# Nanobody swaps against a Desulfomicrobium antibiotic biosynthesis monooxygenase

The target was an antibiotic biosynthesis monooxygenase from Desulfomicrobium.

Target sequence: MIISLIKIYPATGHAADIIDVFQSVKVLLASVPDCLHATVSIEGDENGAIFYLEKWRSREALDDHLRSSTYMMVLEALEFSCKNPEVSFFDGVEVGGLDVVEIARSVTASFS

Starting nanobody, numbered sequentially along the chain: EVQLVESGGGLVQAGGSLRLSCVASGITIGRHSMAWYRQPPGNERDWVATIALSSGYYADSVKGRFTVSRDNAKNTLYLQMNSLEPEDTATYYCWDFRNKIWGQGTLVTVSS

Structure prediction before any mutation:
């Protein structure tokens, strides 16, 4: 599973425009089966950095997306960042959910 | 009170051209991300084109034949459709990603 994470620092007056772009990409990806998830969010503070996350079934599926006309919309949104945008890709396996927290917090209790 | 109204549909022979208009009222479309979708008879609504930031983006099936544009002085989104084929027959809808509203649609019929 590949995770794509983008952080954009919106130039003054462009935050809503950038969010619009990512929302349109999200809608287009809803019909792409190998895209497992796409979401856009805003930091809760006044600086309002924008995060865009995608989950992909495989590296090959991600690479096809990176070559697509859909991804050109993402690249254009990056140009409206007032600082260098942060773009990261992670290859990994989900290790669990809330049970990971519960196991970690109960380790000392299991030797009673 | 907030409305998108499409017009310019009709009957055209294959190889012909049409220009669709989507006039907004109750809002100023400005730099909103906006899109054209189409619904062929008996089928689901398909993405056609998006105008975002400074660029137009297109589905592969229409790339090179269709052009999305806007005129902010007229508060209007356009779709220029050239080299029309019978497969382009559909009801065409405009969509505003910012306000999350659809137009009522305009029918395009392309005869062979």
């Amino acid at each position: 599973m590949i995770i794509s994470l983008i952080k954009i620092y919106p130039a003054t007056g462009h935050a809503a425009d950038i969010i619009d772009v990512f929302q349109s990409v999200k809608v287009l990806l809803a019909s792409v089966p190998d895209c497992l998830h796409a979401t856009v969010s805003i930091e809760g503070d006044e600086n309002g950095a924008i995060f865009y996350l995608e989950k992909w079934r495989s590296r090959e599926a991600l690479d096809d997306h990176l070559r697509s006309s859909t991804y050109m919309m993402v690249l254009e949104a990056l140009e409206f960042s007032c600082k260098n945008p942060e773009v990261s890709f992670f290859d990994g396996v989900e290790v669990g959910g809330l049970d990971v927290v519960e196991i970690a917090r109960s380790v000392t209790a299991s030797f009673s | 009170e907030v409305q998108l109204v499409e017009s310019g549909g009709g009957l055209v022979q294959a190889g012909g051209s049409l220009r669709l208009s989507c006039v907004a009222s109750g809002i100023t479309i400005g730099r909103h991300s906006m899109a054209w979708y189409r619904q062929p008879p008996g089928n689901e609504r398909d993405w056609v084109a998006t105008i975002a930031l400074s660029s137009g983006y297109y589905a592969d099936s229409v790339k090179g034949r269709f052009t999305v544009s806007r005129d902010n002085a007229k508060n209007t989104l356009y779709l220029q459709m050239n080299s029309l084929e019978p497969e382009d027959t559909a009801t065409y809808y405009c969509w505003d990603f910012r306000n999350k509203i659809w137009g009522q649609g305009t029918l395009v019929t392309v005869s062979s």

All structures and changes in binding were computed predictions, not measurements.

Candidate 1. Swapping the binder's Arg98 to Leu, in CDR3, gave a predicted loss against the starting design, the first incumbent. A long, positively charged side chain became a shorter hydrophobic one. Neither design could be placed reliably on the target, so no contact could explain the result.

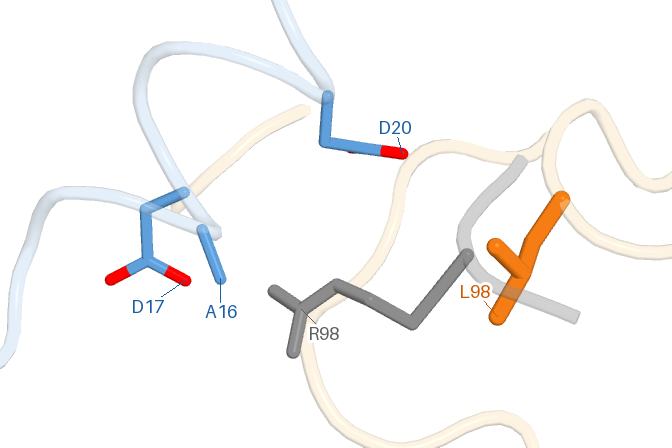
Arg98 to Leu, with the old side chain in gray, the new one in orange, and target Ala16, Asp17 and Asp20 in blue. These views use one predicted model apiece and draw its polar contacts as dashes; the text goes by what most predictions agree on, which may be fewer bonds.

Candidate 2. Ser55 to Ile, in CDR2, had a negative predicted effect. It traded a small hydroxyl-bearing side chain for a branched hydrocarbon, but the binding geometry was uncertain before and after, leaving the cause open.

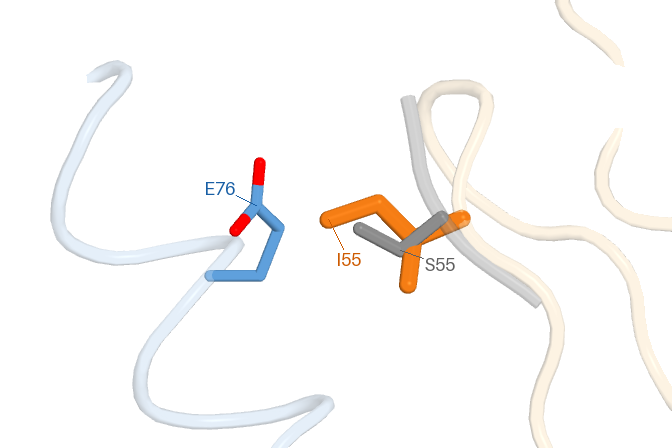
Ser55 to Ile, shown with target Glu76.

Candidate 3. With Ser33 to Asn, in CDR1, predicted affinity was lower. The amide kept the position polar while making it larger. Neither version had a dependable fit to the target from which to read contacts.

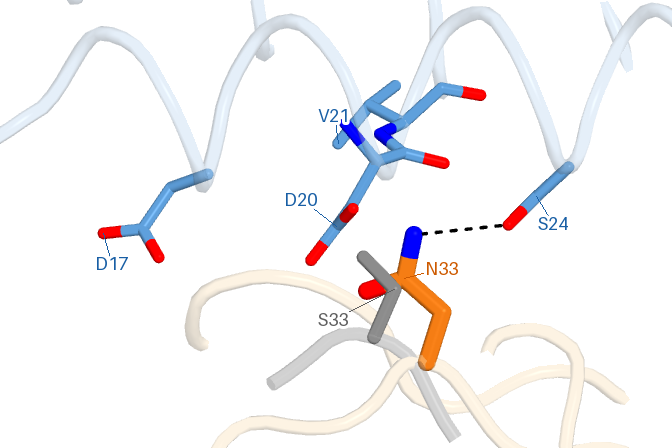
Ser33 to Asn, with target Asp17, Asp20, Val21 and Ser24.

Candidate 4. Ser33 to Trp, at the same CDR1 position, produced a predicted loss. The large indole ring left the nanobody's placement as doubtful as it had been with serine, and the swap was dropped.

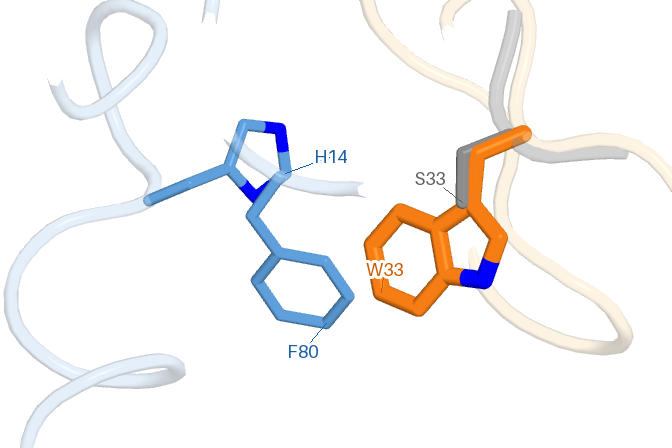
Ser33 to Trp, with the old binder overlaid on the new pose and target His14 and Phe80 drawn.

Candidate 5. For His32 to Asp, in CDR1, the predicted effect was negative. A carboxylate replaced a mostly neutral ring, but without a trustworthy model of either complex, the loss could not be traced to the added charge or the missing ring.

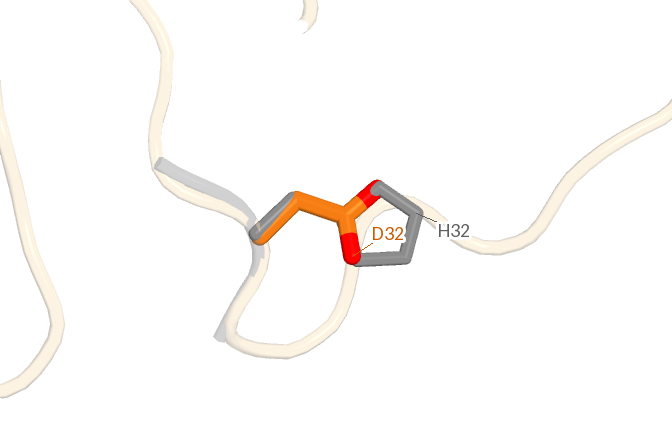
His32 to Asp, with the old binder overlaid on the new pose and no target residue near enough to draw.

Candidate 6. Changing Ser55 to Gly, in CDR2, lowered predicted affinity. Glycine removes the side chain and generally makes a loop more flexible, though the unresolved binding geometry offered no evidence that this was the cause. The starting design remained the incumbent.

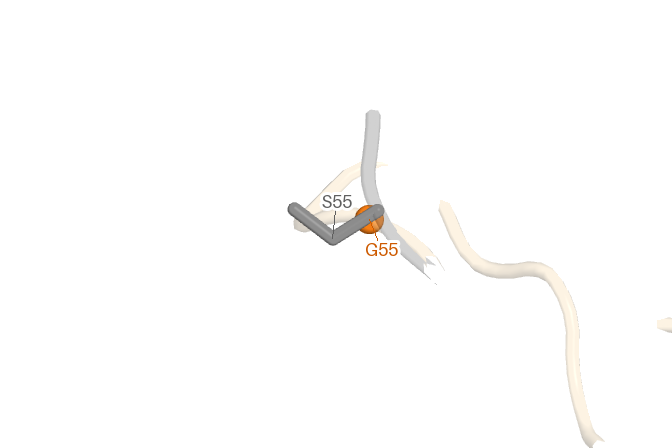
Ser55 to Gly, with the old binder overlaid on the new pose and no target residue within drawing range.

Candidate 7. Ser55 to Arg, in CDR2, gave a predicted gain and became the incumbent. With serine there had been no reliable placement, whereas Arg55 lay against target Glu76, hydrogen-bonded to it through the binder's backbone, and formed a salt bridge with target Glu79. A long, positive side chain plausibly suited this acidic patch in a way that serine, isoleucine and glycine could not.

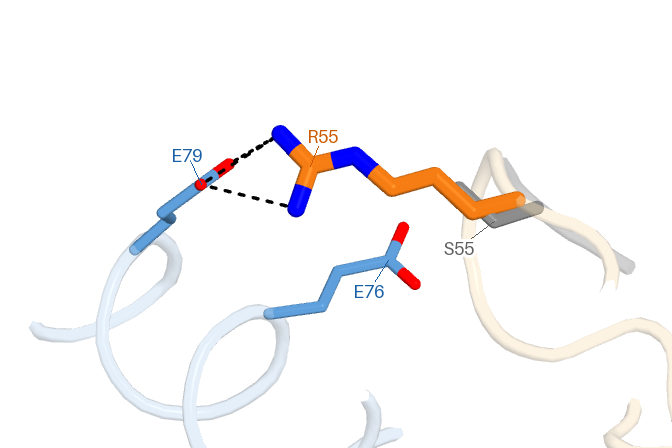
Ser55 to Arg, shown with target Glu76 and Glu79.

Candidate 8. Tyr57 to Phe, in CDR2, left predicted affinity lower than the incumbent's. Tyr57 had rested against target Met72, Met73 and Glu76, with hydrogen bonds to Glu76 and the backbone of Met72. Phenylalanine kept the ring but lacked the hydroxyl, and the candidate could no longer be placed with confidence. The hydroxyl's bonds probably helped to orient the loop.

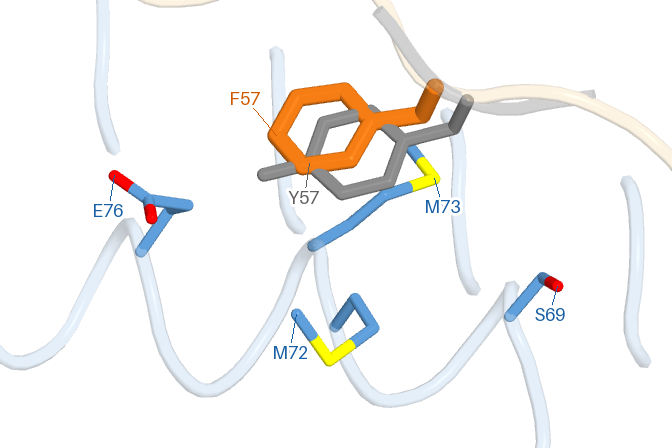
Tyr57 to Phe, with target Ser69, Met72, Met73 and Glu76.

Candidate 9. Tyr58 to Phe, also in CDR2, left predicted affinity essentially unchanged, and the incumbent was kept. Both side chains only grazed target Ser69. The chemical change was the same as at the binder's position 57, but this hydroxyl appeared to have little to do at the interface.

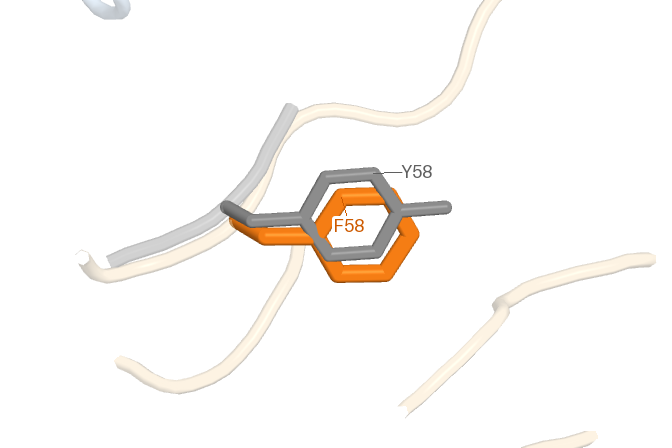
Tyr58 to Phe, with no target residue close enough to be shown.

Candidate 10. The predicted effect of Leu53 to Lys, in CDR2, was negative. Leu53 had nestled among target Asp17, Val21, Glu76 and Phe80, and with lysine the placement became uncertain. Although the nearby acids might seem to invite a positive charge, the result suggested that hydrophobic packing against Val21 and Phe80 mattered more.

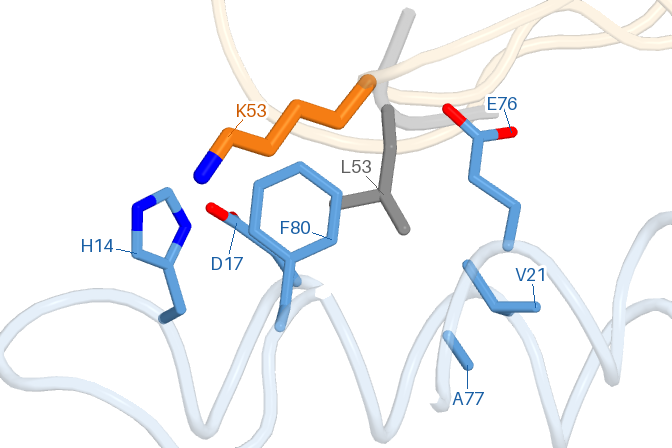
Leu53 to Lys, overlaid on the earlier design's pose, with target His14, Asp17, Val21, Glu76, Ala77 and Phe80.

Candidate 11. Ser33 to Thr, in CDR1, brought a large predicted gain and joined Arg55 in the incumbent. Serine and threonine both sat against target Asp20, so the contacts did not account for the size of the effect. Threonine keeps the hydroxyl and adds a methyl group, which may have filled a small gap or steadied the backbone without the longer reach of asparagine or tryptophan.

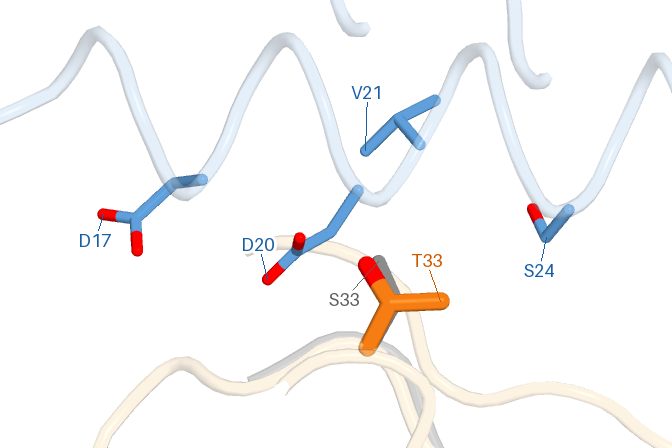
Ser33 to Thr, with target Asp17, Asp20, Val21 and Ser24.

Candidate 12. After swapping Arg98 to Gln, in CDR3, predicted affinity was far lower. In the incumbent, Arg98 lay against target Ala16 and Asp20 and made salt bridges with Asp17 and Asp20. The glutamine version had no dependable placement. Glutamine is fairly long and polar but neutral, so the loss of charge pairing with the aspartates was a likely cause.

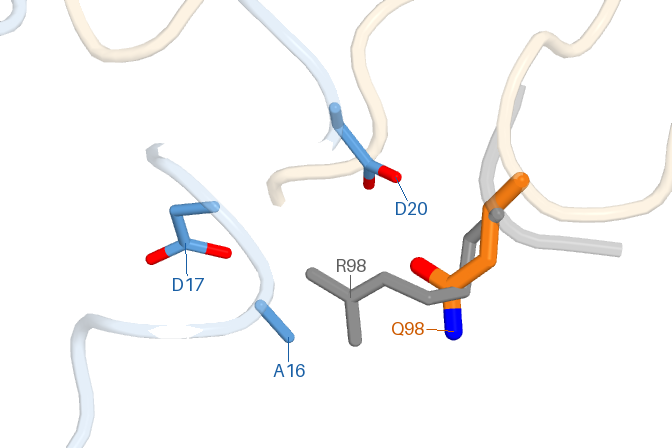
Arg98 to Gln, shown with target Ala16, Asp17 and Asp20.

Candidate 13. Arg31 to Lys, in CDR1, resulted in a predicted loss. Arg31 had hydrogen-bonded to the backbone of target Gly13, leaned on His14 and Asp17, and formed a salt bridge with Asp17. Lysine merely brushed His14 and Asp17. Since the charge was preserved, the position seemed to depend on arginine's reach and its flat guanidinium group, which can bond to neighboring partners at once.

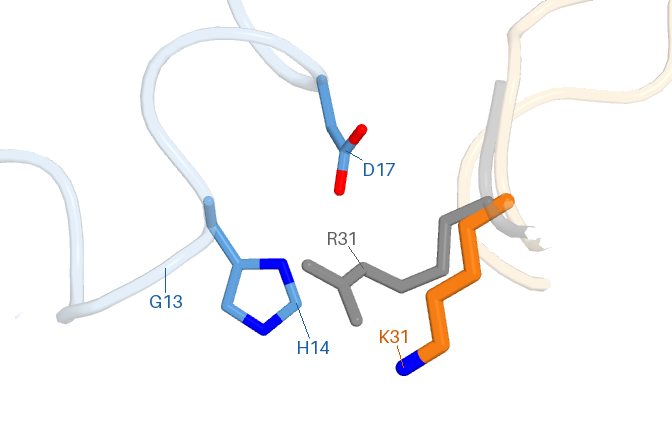
Arg31 to Lys, with target Gly13, His14 and Asp17.

Candidate 14. Thr33 to Leu, in CDR1, had a strongly negative predicted effect. Thr33 had fitted against target Asp20, while the leucine version could not be positioned reliably. Leucine is bulkier and has no hydroxyl. Together with the asparagine and tryptophan results on the starting design, this pointed to a site with room for threonine and little more.

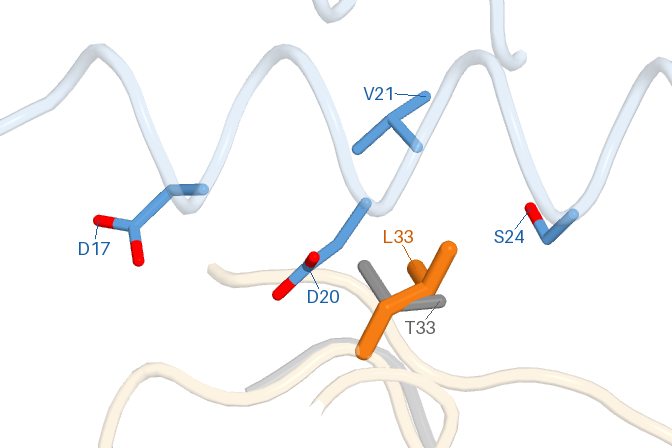
Thr33 to Leu, overlaid on the earlier design's pose, with target Asp17, Asp20, Val21 and Ser24.

Candidate 15. With Phe97 to Ala, in CDR3, predicted affinity was higher, and the swap was carried forward. The phenyl ring had lain on target Ser24 and Val27, whereas alanine met target Asp20. Elsewhere, the backbone of binder Thr33 gained a hydrogen bond to Asp20, and the binder's framework Trp47 came against target Ser69 and Met73. Binder Arg31 lost its packing with target His14, and binder Arg55 its backbone hydrogen bond to target Glu76. Removing the ring may have let the nanobody settle into a better overall fit.

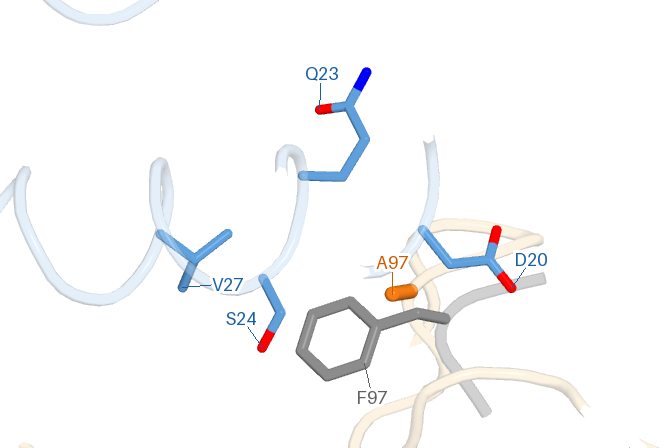
Phe97 to Ala, with target Asp20, Gln23, Ser24 and Val27.

Candidate 16. Ser54 to Gly, in CDR2, had a positive predicted effect and entered the incumbent. Serine had hydrogen-bonded to target Glu76 through both backbone and side chain, while glycine made no lasting target contact. Binder Arg55 also lost its salt bridge with target Glu79, and binder Tyr57 its hydrogen bond to Glu76, although binder Trp95 picked up contact with target Gln23. These changes did not readily explain a gain. Glycine's backbone freedom may have eased strain in the loop.

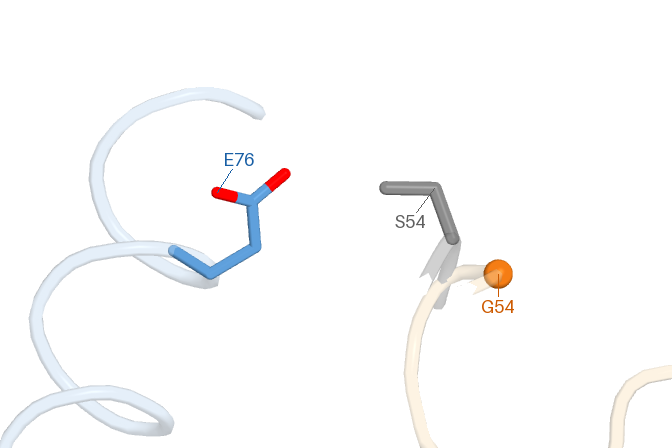
Ser54 to Gly, shown with target Glu76.

Candidate 17. Swapping Arg98 to Ile, in CDR3, caused a large predicted loss. Arginine had still been touching target Ala16 and pairing with Asp17 and Asp20, and isoleucine left the placement in doubt. Leucine, glutamine and isoleucine had all fared worse here, which supported the inference that this acidic stretch of helix favored a long, positively charged partner.

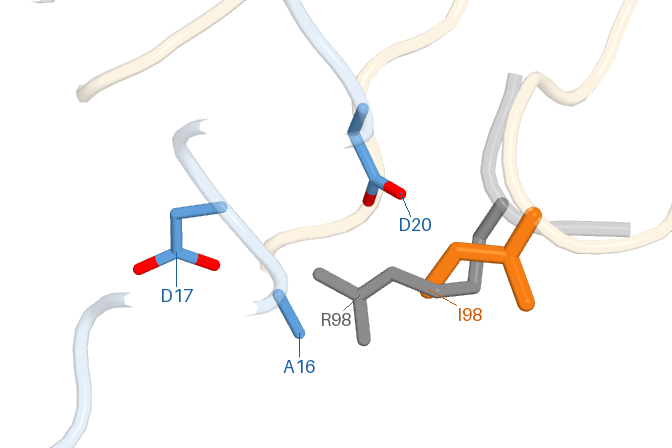
Arg98 to Ile, with target Ala16, Asp17 and Asp20.

Candidate 18. Thr50 to Leu, in CDR2, made predicted affinity much lower, and the incumbent stood. Both residues contacted target Met73, but other contacts disappeared: binder Trp47 no longer met target Ser69, the backbone of binder Tyr58 lost its hydrogen bond to that serine, and binder Trp95 parted from target Gln23. The larger side chain probably acted as a wedge, holding the surrounding surfaces apart.

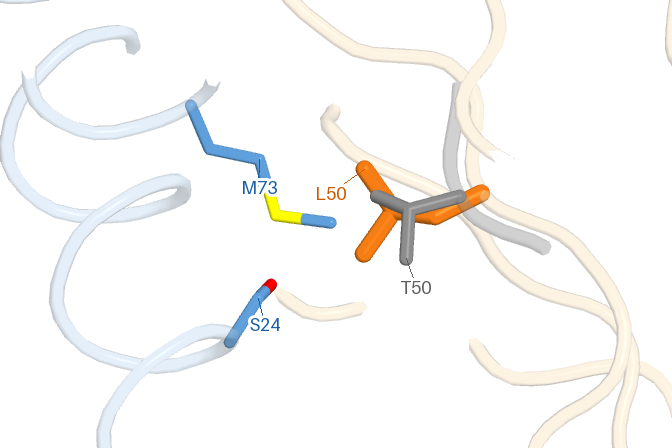
Thr50 to Leu, shown with target Ser24 and Met73.

The best design overall was candidate 16, which combined Ser33 to Thr, Ser54 to Gly, Ser55 to Arg and Phe97 to Ala. Its predicted affinity was far higher than the starting design's, and its interface was modelled with confidence.

Final nanobody: EVQLVESGGGLVQAGGSLRLSCVASGITIGRHTMAWYRQPPGNERDWVATIALGRGYYADSVKGRFTVSRDNAKNTLYLQMNSLEPEDTATYYCWDARNKIWGQGTLVTVSS

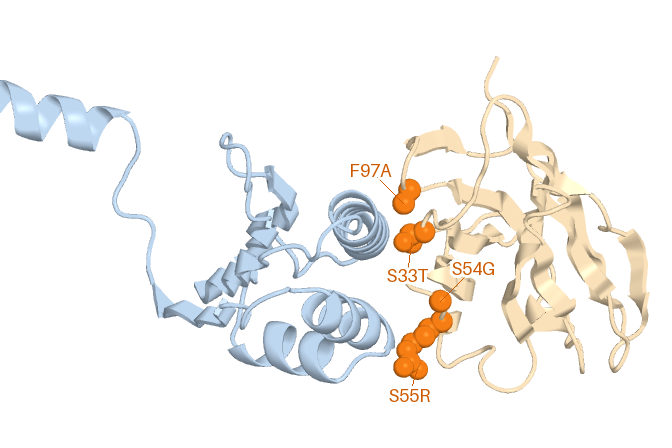
The whole final complex, with the target in pale blue, the binder in pale orange, and side chains that differ from the start as orange spheres.

The predictions favored a binder that met this largely helical site with arginines at its acidic residues. In the final model, binder Arg98 paired with target Asp17 and Asp20, binder Arg31 with target Asp17 and the Gly13 backbone, and binder Arg55 with target Glu76. Uncharged alternatives were disfavored at positions 55 and 98, and even lysine fell short at 31.

The target's hydrophobic residues were matched by nonpolar and aromatic side chains. The predictions preferred leucine over lysine at binder position 53, against target Val21, Ala77 and Phe80, and tyrosine over phenylalanine at 57, against target Met72 and Met73. Binder Trp47 covered target Leu28, Ser69 and Met73, and binder Trp95 and Trp102 met target Val27, though none of these tryptophans was swapped. Binder Tyr58 bonded to target Ser69 through its backbone, and its hydroxyl had seemed dispensable when tested.

Among these larger residues, the predictions favored small ones on the binder: threonine at 33 against target Asp20, threonine at 50 against target Met73, alanine at 97 and glycine at 54. By the same predictions, the changes to avoid were adding bulk beyond threonine at 33 or 50, putting a positive charge at 53, removing the Tyr57 hydroxyl, and giving up the interface arginines, above all Arg98.